# Covering a greasy groove ringed with acid: a binder design walkthrough

The target is 2-amino-4-hydroxy-6-hydroxymethyldihydropteridine diphosphokinase from a Chloroflexota bacterium, an enzyme of folate biosynthesis. The chosen site poses a mixed chemical problem. One target helix offers small and medium hydrophobic residues (Val17, Val18, Leu21, Ala22), and a neighbouring strand and loop add Ile32, Val35, Pro37 and Val38. Threaded among them are the acids Glu14, Glu19 and Glu25, along with polar Gln15 and Gln26. A binder has to cover the greasy parts without leaving the charged ones poorly matched.

Target sequence: MQVLITLGSNINREQNVVEALARLEQQPDLEILAVSPVYVTQAVGADGKAAAQPAFSNAAICAETDLDPFTLRSKLRALEAAMGRVRTADKFAPRPIDLDIAFYGDRVLEVAGKVIPDPDVLRFAHVAAPLADVAGDWIHPQTGQTLAEIAAQHSM

The starting binder is a 93-residue minibinder that meets this site with two helices. Helix 1 brings Arg18, Arg21, Ile22, Phe25, Leu26, Phe29 and Tyr30; helix 2 brings Ile48, Phe51, Leu55, Phe59 and Lys63.

Starting binder sequence: DDEDDDDEDRDRRRFLRRFYRILSFLFNFYFNNDDDGDDEGIEDLRKILDFFKALFLDFAKSKNLDLSDEELEEFNEKLDEFFNEYIELKRLQ

The structures and rankings here are all computed by a prediction model, and no experiment has checked them.

## 1. p.Arg18Phe/p.Phe25Leu/p.Phe51Trp/p.Phe59Leu

From what the model says, p.Arg18Phe/p.Phe25Leu/p.Phe51Trp/p.Phe59Leu likely diminished binding, so the starting design stayed the working design. In that design, binder Arg18 formed a salt bridge with target Glu25, Phe25 covered Val35, Phe51 lay against Gln15 and Glu19, and Phe59 sat over Ala22, Arg23 and Gln26. The model could not place the candidate reliably, so its new contacts are unknown. One plausible factor is that Phe18 has no charge to pair with Glu25, but the four substitutions were not separated.

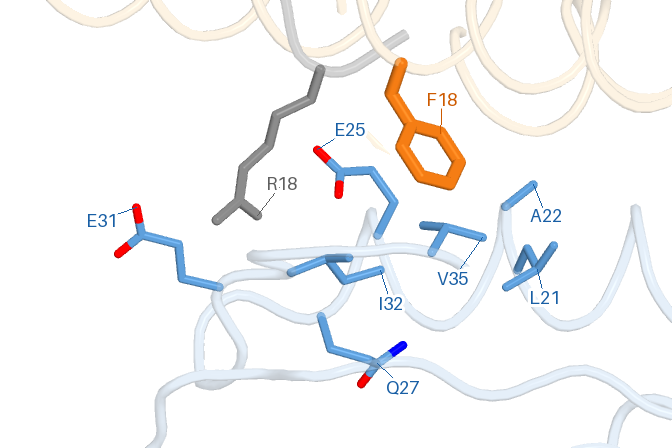
Close-up of p.Arg18Phe near target residues Glu25, Glu31 and Ile32, with the old side chain gray, the new one orange and the target's residues blue. Only one of the repeated predictions is pictured each time, with dashes for its possible hydrogen bonds; only those that persist from model to model count as bonds in the text.

## 2. p.Phe19Asn/p.Leu26Tyr/p.Ile48Asn

Binding-wise, the p.Phe19Asn/p.Leu26Tyr/p.Ile48Asn variant was predicted to be badly impaired, and it was dropped. Phe19 on helix 1 had only grazed target Ala22 and Gln26, while Leu26 covered Val18 and Ile48 on helix 2 rested on Glu14 and Gln15. No trustworthy placement emerged for the replacements. Two hydrophobic side chains had become polar asparagines, which probably suits a partly greasy surface poorly, though the share owed to each substitution is unknown.

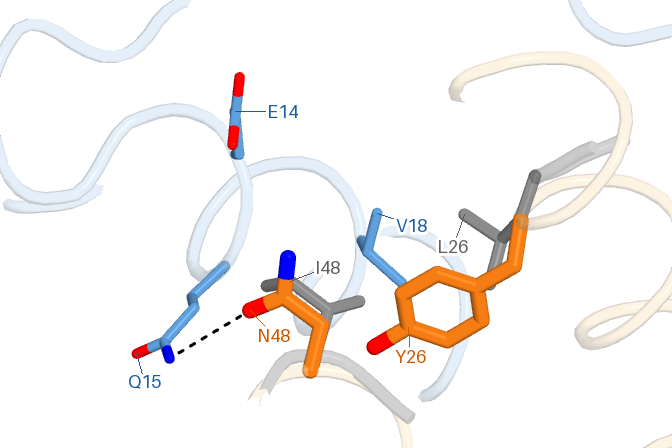
Close-up of p.Ile48Asn and p.Leu26Tyr near target residues Glu14, Gln15 and Val18.

## 3. p.Ile22Val

Scored p.Ile22Val. Predicted verdict: gain. The substitution was carried forward into a new working design. Ile22, on helix 1, had packed against target Ala22 and Glu25; Val22 kept both contacts and added Leu21. Elsewhere, binder Arg21 now lay along Glu25 and Asn32 reached Pro37. Valine is slightly smaller but still hydrophobic, so it may simply have fitted more closely against the target helix.

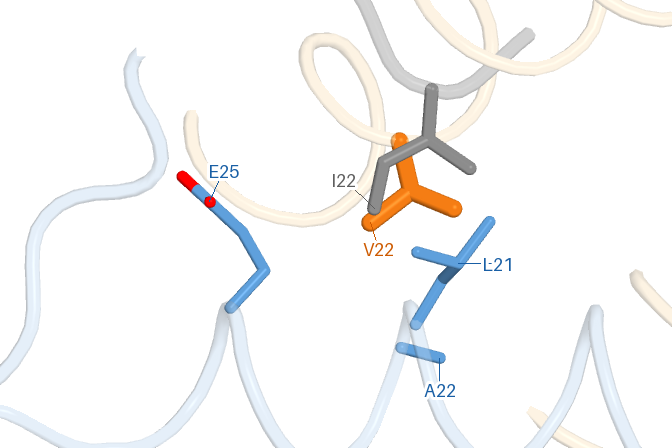
Close-up of p.Ile22Val near target residues Leu21, Ala22 and Glu25.

## 4. p.Phe25Trp

From what the model says, p.Phe25Trp likely had no effect on binding, and the working design kept Phe25. That phenylalanine had covered target Ile32 and Val35. Trp25 held on to Val35, exchanged Ile32 for Leu21 and hydrogen-bonded to Glu25. Both side chains are large and aromatic, so the new contacts may have done little more than offset the lost one.

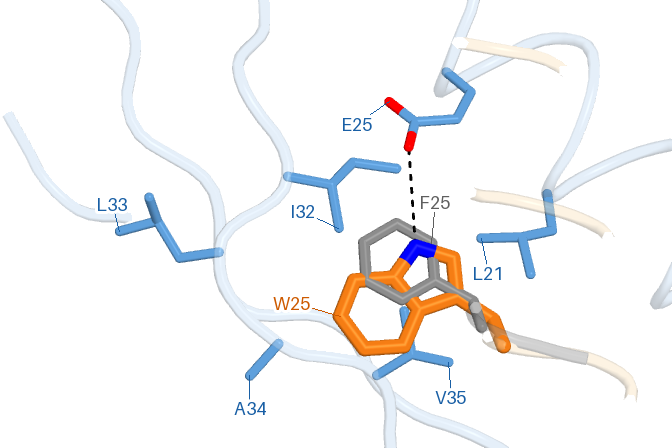
Close-up of p.Phe25Trp near target residues Leu21, Glu25, Ile32 and Val35.

## 5. p.Phe19Gln/p.Phe52Gln/p.Leu55Thr

Binding-wise, the p.Phe19Gln/p.Phe52Gln/p.Leu55Thr variant was predicted to be severely impaired, and the working design stood. Beforehand, Phe19 had covered target Ala22 and Gln26, Phe52 had touched Val18 lightly, and Leu55 had lain against Glu19. The model gave no dependable position for the new side chains. All three changes swapped a hydrophobic group for a polar one, a likely cost in greasy contact, but the trial cannot say which mattered most.

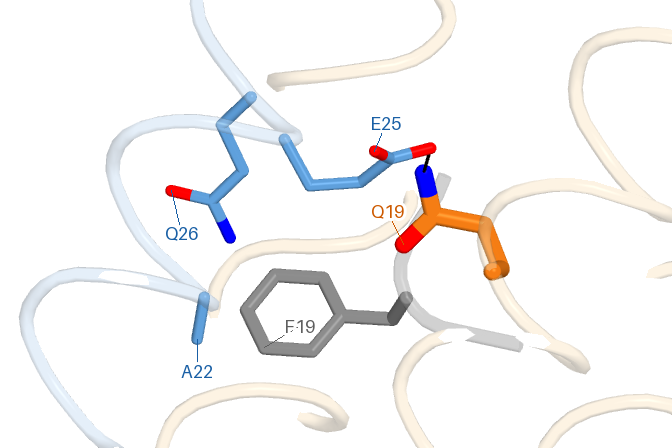
Close-up of p.Phe19Gln near target residues Ala22, Glu25 and Gln26.

## 6. p.Arg18Lys

Scored p.Arg18Lys. Predicted verdict: a large loss. The working design kept Arg18, whose side chain had packed against target Glu25 and hydrogen-bonded to that residue's backbone. Lys18 made only slight contact with Glu25. The whole binder also shifted: Tyr30 gained contact with Glu14, while Arg21 left Glu25, Phe25 left Ile32 and Asn32 left Pro37. Lysine keeps the positive charge, so charge alone does not account for the drop; the weaker grip around Glu25 may.

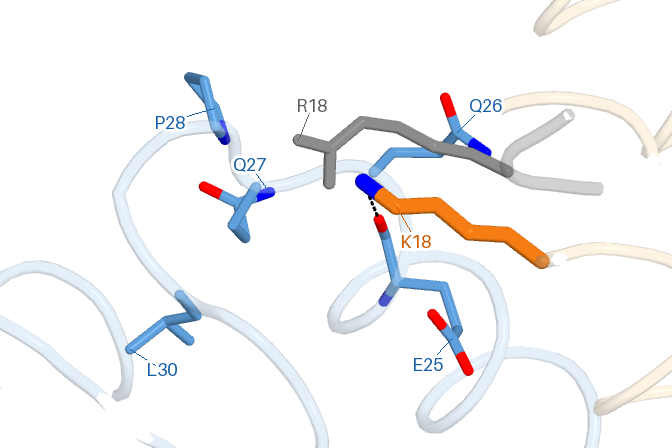
Close-up of p.Arg18Lys near target residues Glu25, Gln26 and Leu30.

## 7. p.Phe25Trp/p.Phe29Gln/p.Ile48Leu

From what the model says, p.Phe25Trp/p.Phe29Gln/p.Ile48Leu likely enhanced binding, and by a wide margin. All three substitutions were carried forward. Phe25 had covered target Ile32 and Val35; Trp25 covered Leu21, Val35 and Val38 and hydrogen-bonded to the backbone of Ser36. Phe29 had packed on Val38; Gln29 instead lay against Pro37 and hydrogen-bonded to Val38's backbone. Leu48 kept Ile48's contacts with Glu14 and Gln15 and added Val18.

Binder Arg18 and Arg21 also gained salt bridges with Glu31, although Arg21 and Asn32 lost their packing on Glu25 and Pro37. The gain may reflect polar groups meeting exposed loop backbone while greasy cover was retained. Trp25 alone had been neutral in the earlier design, so the credit belongs to the set.

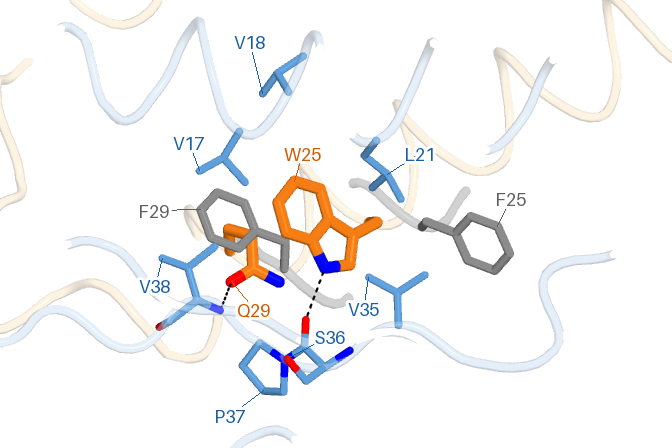
Close-up of p.Phe25Trp and p.Phe29Gln near target residues Leu21, Val35, Ser36, Pro37 and Val38.

## 8. p.Tyr30His/p.Asn33Leu/p.Leu55His/p.Phe59Glu

Binding-wise, the p.Tyr30His/p.Asn33Leu/p.Leu55His/p.Phe59Glu variant was predicted to be heavily impaired, and none of it was kept. In the working design, Tyr30 hydrogen-bonded to target Glu14, Leu55 lay against Glu19, and Phe59 covered Ala22, Arg23 and Gln26; Asn33 had no steady contact. The candidate's own placement was too uncertain to read. Putting polar or charged groups at positions 55 and 59 probably sacrificed hydrophobic cover, but the substitutions were tested only together.

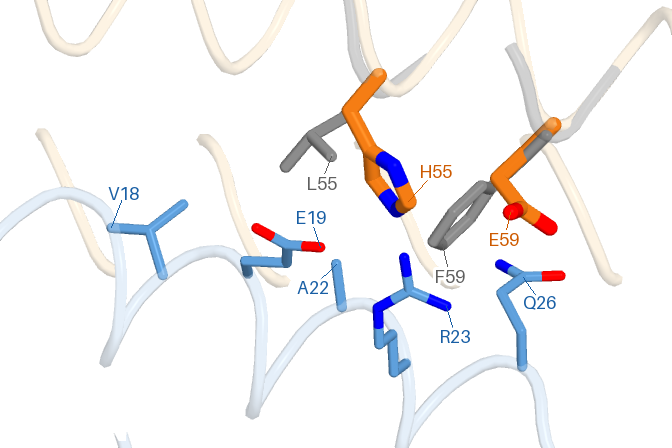
Close-up of p.Phe59Glu and p.Leu55His, laid onto the earlier design's pose, near target residues Glu19, Ala22, Arg23 and Gln26.

## 9. p.Leu26Asp/p.Glu40Arg/p.Leu55Ile

Scored p.Leu26Asp/p.Glu40Arg/p.Leu55Ile. Predicted verdict: a large loss. The working design was unchanged. Its Leu26 covered target Val18, its Leu55 met Glu19, and its Glu40, in the loop between the helices, touched nothing steadily. Where the new side chains would sit remained unclear. A charged aspartate is a poor match for greasy Val18, which may have contributed, though three changes were made at once.

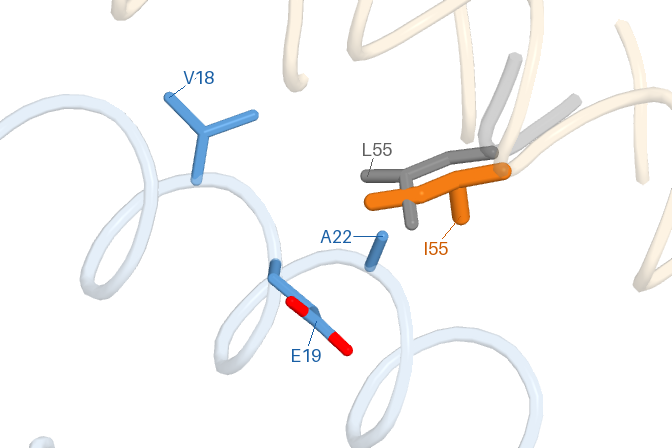
Close-up of p.Leu55Ile, laid onto the earlier design's pose, near target residues Val18, Glu19 and Ala22.

## 10. p.Arg14Leu/p.Arg18His/p.Leu48His/p.Phe51His

From what the model says, p.Arg14Leu/p.Arg18His/p.Leu48His/p.Phe51His likely diminished binding severely, so the working design held. There, Arg14 brushed several target residues from Glu25 to Glu31, and Arg18 formed salt bridges with Glu25 and Glu31. On helix 2, Leu48 covered Glu14, Gln15 and Val18, and Phe51 covered Gln15 and Glu19. The model did not settle on a position for the candidate. Losing two arginines beside acidic residues is a plausible cost, but not one this group can isolate.

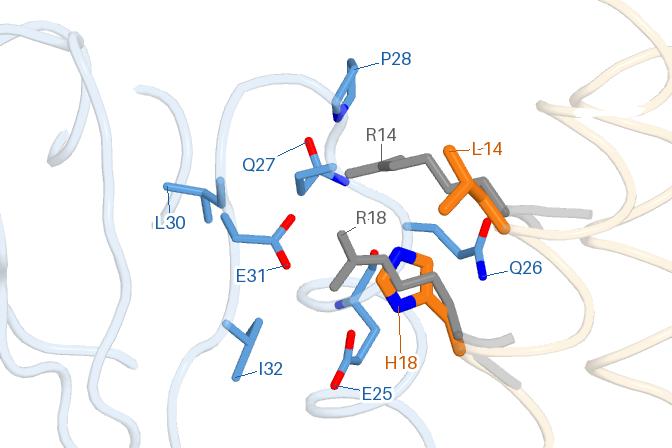
Close-up of p.Arg18His and p.Arg14Leu, laid onto the earlier design's pose, near target residues Glu25, Gln26, Leu30 and Glu31.

## 11. p.Asn28Trp

Binding-wise, the p.Asn28Trp variant was predicted to be essentially unchanged, and the working design kept Asn28. This helix 1 position had no steady contact with the target before the substitution and none after it. Even a large aromatic side chain probably matters little to an interface it does not reach.

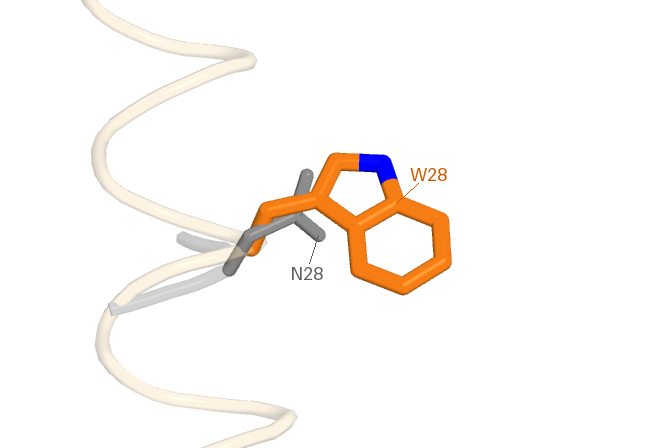
Close-up of p.Asn28Trp, where no target residue is close enough to be drawn.

## 12. p.Arg14Ser/p.Arg18Lys/p.Glu40His/p.Ser62Glu

Scored p.Arg14Ser/p.Arg18Lys/p.Glu40His/p.Ser62Glu. Predicted verdict: gain. All four substitutions were carried forward. Arg14's faint contacts vanished with Ser14. Arg18 gave up its salt bridges with target Glu25 and Glu31, but Lys18 packed on Glu25 and Gln26 and hydrogen-bonded to Glu25's backbone. His40 lightly touched Glu14, and position 62 stayed out of contact. Phe19 also lost Gln26, and Arg21 lost Glu31.

On balance, these contacts do not explain the improvement. Removing Glu40's negative charge from the neighbourhood of Glu14 may have helped, but nothing here isolates it.

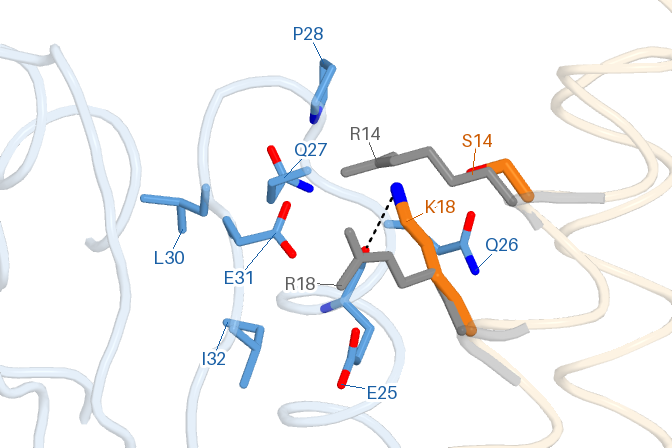
Close-up of p.Arg18Lys and p.Arg14Ser near target residues Glu25, Gln26, Leu30 and Glu31.

## 13. p.Phe15Leu/p.Phe19Leu/p.Gln29Glu/p.Phe59Trp

From what the model says, p.Phe15Leu/p.Phe19Leu/p.Gln29Glu/p.Phe59Trp likely diminished binding by a large margin, and the working design remained. In it, Phe15 lay on target Gln26, Phe19 on Ala22, and Phe59 across Ala22, Arg23 and Gln26, while Gln29 hydrogen-bonded to Val38's backbone. No reliable contacts could be read for the replacements. Two aromatic rings on helix 1 had given way to smaller leucines, possibly thinning the cover there, but the other changes may have contributed too.

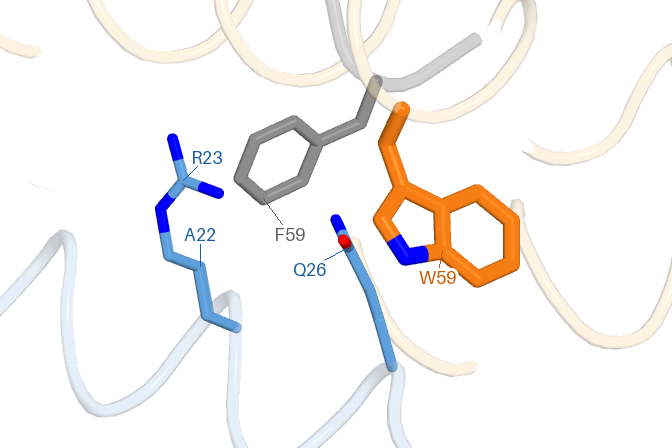
Close-up of p.Phe59Trp near target residues Ala22, Arg23 and Gln26.

## 14. p.Trp25Met/p.Leu26Tyr/p.Gln29Met/p.His40Lys

Binding-wise, the p.Trp25Met/p.Leu26Tyr/p.Gln29Met/p.His40Lys variant was predicted to be about unchanged, so none of the four was adopted. Met25 kept Trp25's contacts with target Leu21 and Val35 and gained Ile32, but lost Val38 and the hydrogen bond to Ser36's backbone. Tyr26 hydrogen-bonded to Glu14 and packed on it and Val18, which Leu26 had barely reached. Met29 gave up Gln29's side-chain hydrogen bond for broad hydrophobic contact with Val17, Leu21, Val35 and Val38, plus a hydrogen bond between its backbone and Val38's. Lys40 formed a salt bridge with Glu14.

Against these gains, Lys18 and Tyr30 each lost a hydrogen bond. The trade between polar and greasy contacts may have come out roughly even.

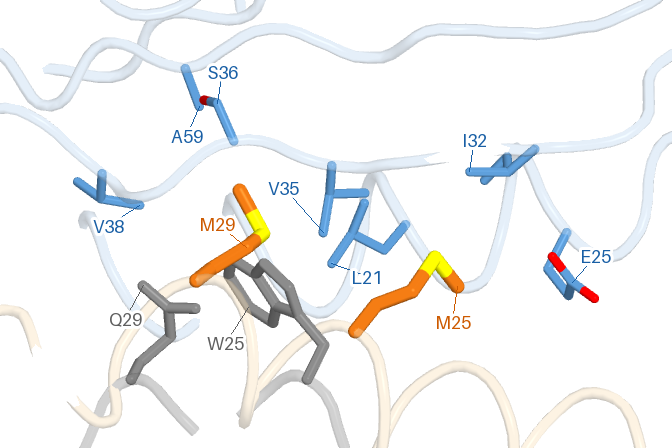
Close-up of p.Trp25Met and p.Gln29Met near target residues Leu21, Ile32, Val35, Ser36 and Val38.

## 15. p.Phe15Ile/p.Leu48Phe/p.Phe52Tyr/p.Phe59Asn

Scored p.Phe15Ile/p.Leu48Phe/p.Phe52Tyr/p.Phe59Asn. Predicted verdict: a large loss. The working design kept Phe15 on target Gln26, Leu48 on Glu14 and Gln15, Phe52 on Val18, and Phe59 over Ala22, Arg23 and Gln26. The candidate had no well-defined placement. Asn59 is smaller and more polar than the phenylalanine it replaced, a likely weakness at a broad contact, though the blame cannot be divided.

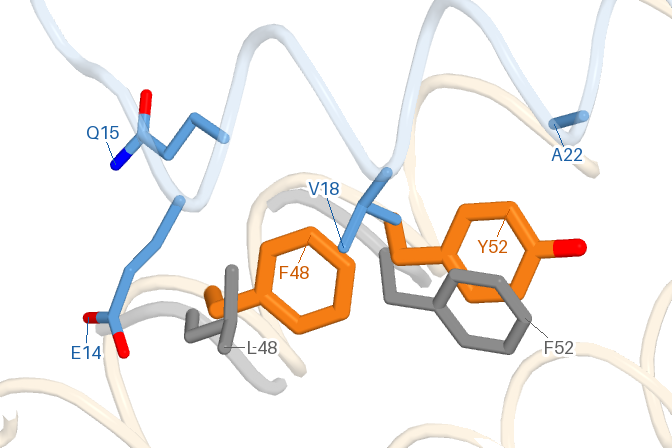
Close-up of p.Leu48Phe and p.Phe52Tyr, laid onto the earlier design's pose, near target residues Glu14, Gln15 and Val18.

## 16. p.Leu55Ile

From what the model says, p.Leu55Ile likely had no effect on binding, and Leu55 was retained. Both side chains packed against target Glu19 from helix 2. Gln29 gained contact with Pro37 and His40 a hydrogen bond to Glu14, without a clear change in ranking. Leucine and isoleucine are similar in size and greasiness, which probably explains the tie.

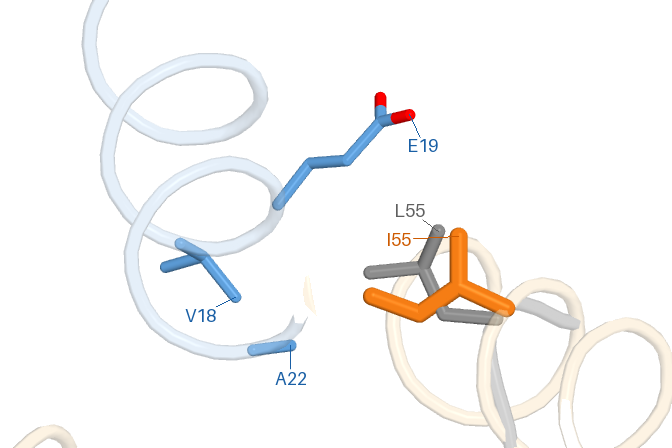
Close-up of p.Leu55Ile near target residues Val18, Glu19 and Ala22.

## 17. p.Phe19Leu

Binding-wise, the p.Phe19Leu variant was predicted to be impaired, and Phe19 stayed. The phenylalanine had packed on target Ala22; Leu19 met Gln26 instead. Leucine is hydrophobic too, so the smaller, non-aromatic side chain may have been the problem, perhaps by giving up cover over Ala22.

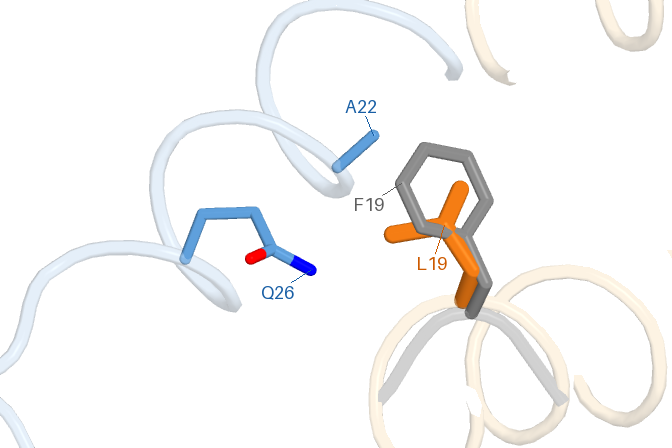
Close-up of p.Phe19Leu near target residues Ala22 and Gln26.

## The design that came out on top

The overall best was the candidate from trial 12, which carries p.Arg14Ser, p.Arg18Lys, p.Ile22Val, p.Phe25Trp, p.Phe29Gln, p.Glu40His, p.Ile48Leu and p.Ser62Glu. It was predicted to be far better than the starting design, with a confidently modelled interface.

Final binder sequence: DDEDDDDEDRDRRSFLRKFYRVLSWLFNQYFNNDDDGDDHGIEDLRKLLDFFKALFLDFAKEKNLDLSDEELEEFNEKLDEFFNEYIELKRLQ

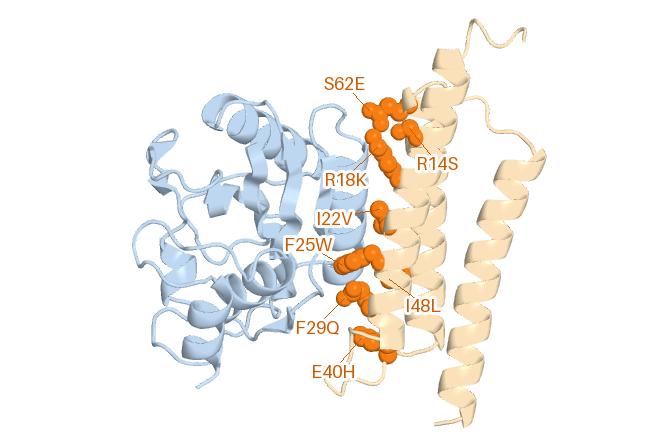
The whole final complex, with the target pale blue, the binder pale orange and the side chains that differ from the start shown as orange spheres.

## What this target wants from a binder

The predictions favor hydrophobic cover over the target helix. On binder helix 1, position 19 is best kept as phenylalanine, since leucine alone was predicted to be worse. Position 22 favors valine over isoleucine. On helix 2, leucine and isoleucine look interchangeable at position 55. Phenylalanine at positions 15, 51, 52 and 59 is the safe choice: every replacement tried there sat in a losing group, though none was tested alone.

Near the target's strand and loop, position 25 wants a large hydrophobic side chain. Tryptophan matched phenylalanine by itself and belonged to a strongly improved set. Position 29 can work through glutamine's hydrogen bond to Val38's backbone or, in a neutral group, through methionine's greasy contact.

Around the acids, the predictions favor positive or hydrogen-bonding groups. Arg21 pairs with Glu25 and Tyr30 bonds to Glu14 in the final design. Position 18 depends on its surroundings: lysine was much worse than arginine when tested alone, yet was part of a later improved set.

What to avoid, with the caution due to grouped substitutions, is polar or charged side chains at the greasy contacts, such as aspartate at position 26, asparagine or histidine at 48, and glutamate or asparagine at 59. Positions that never reach the target, such as 28, offer little to gain.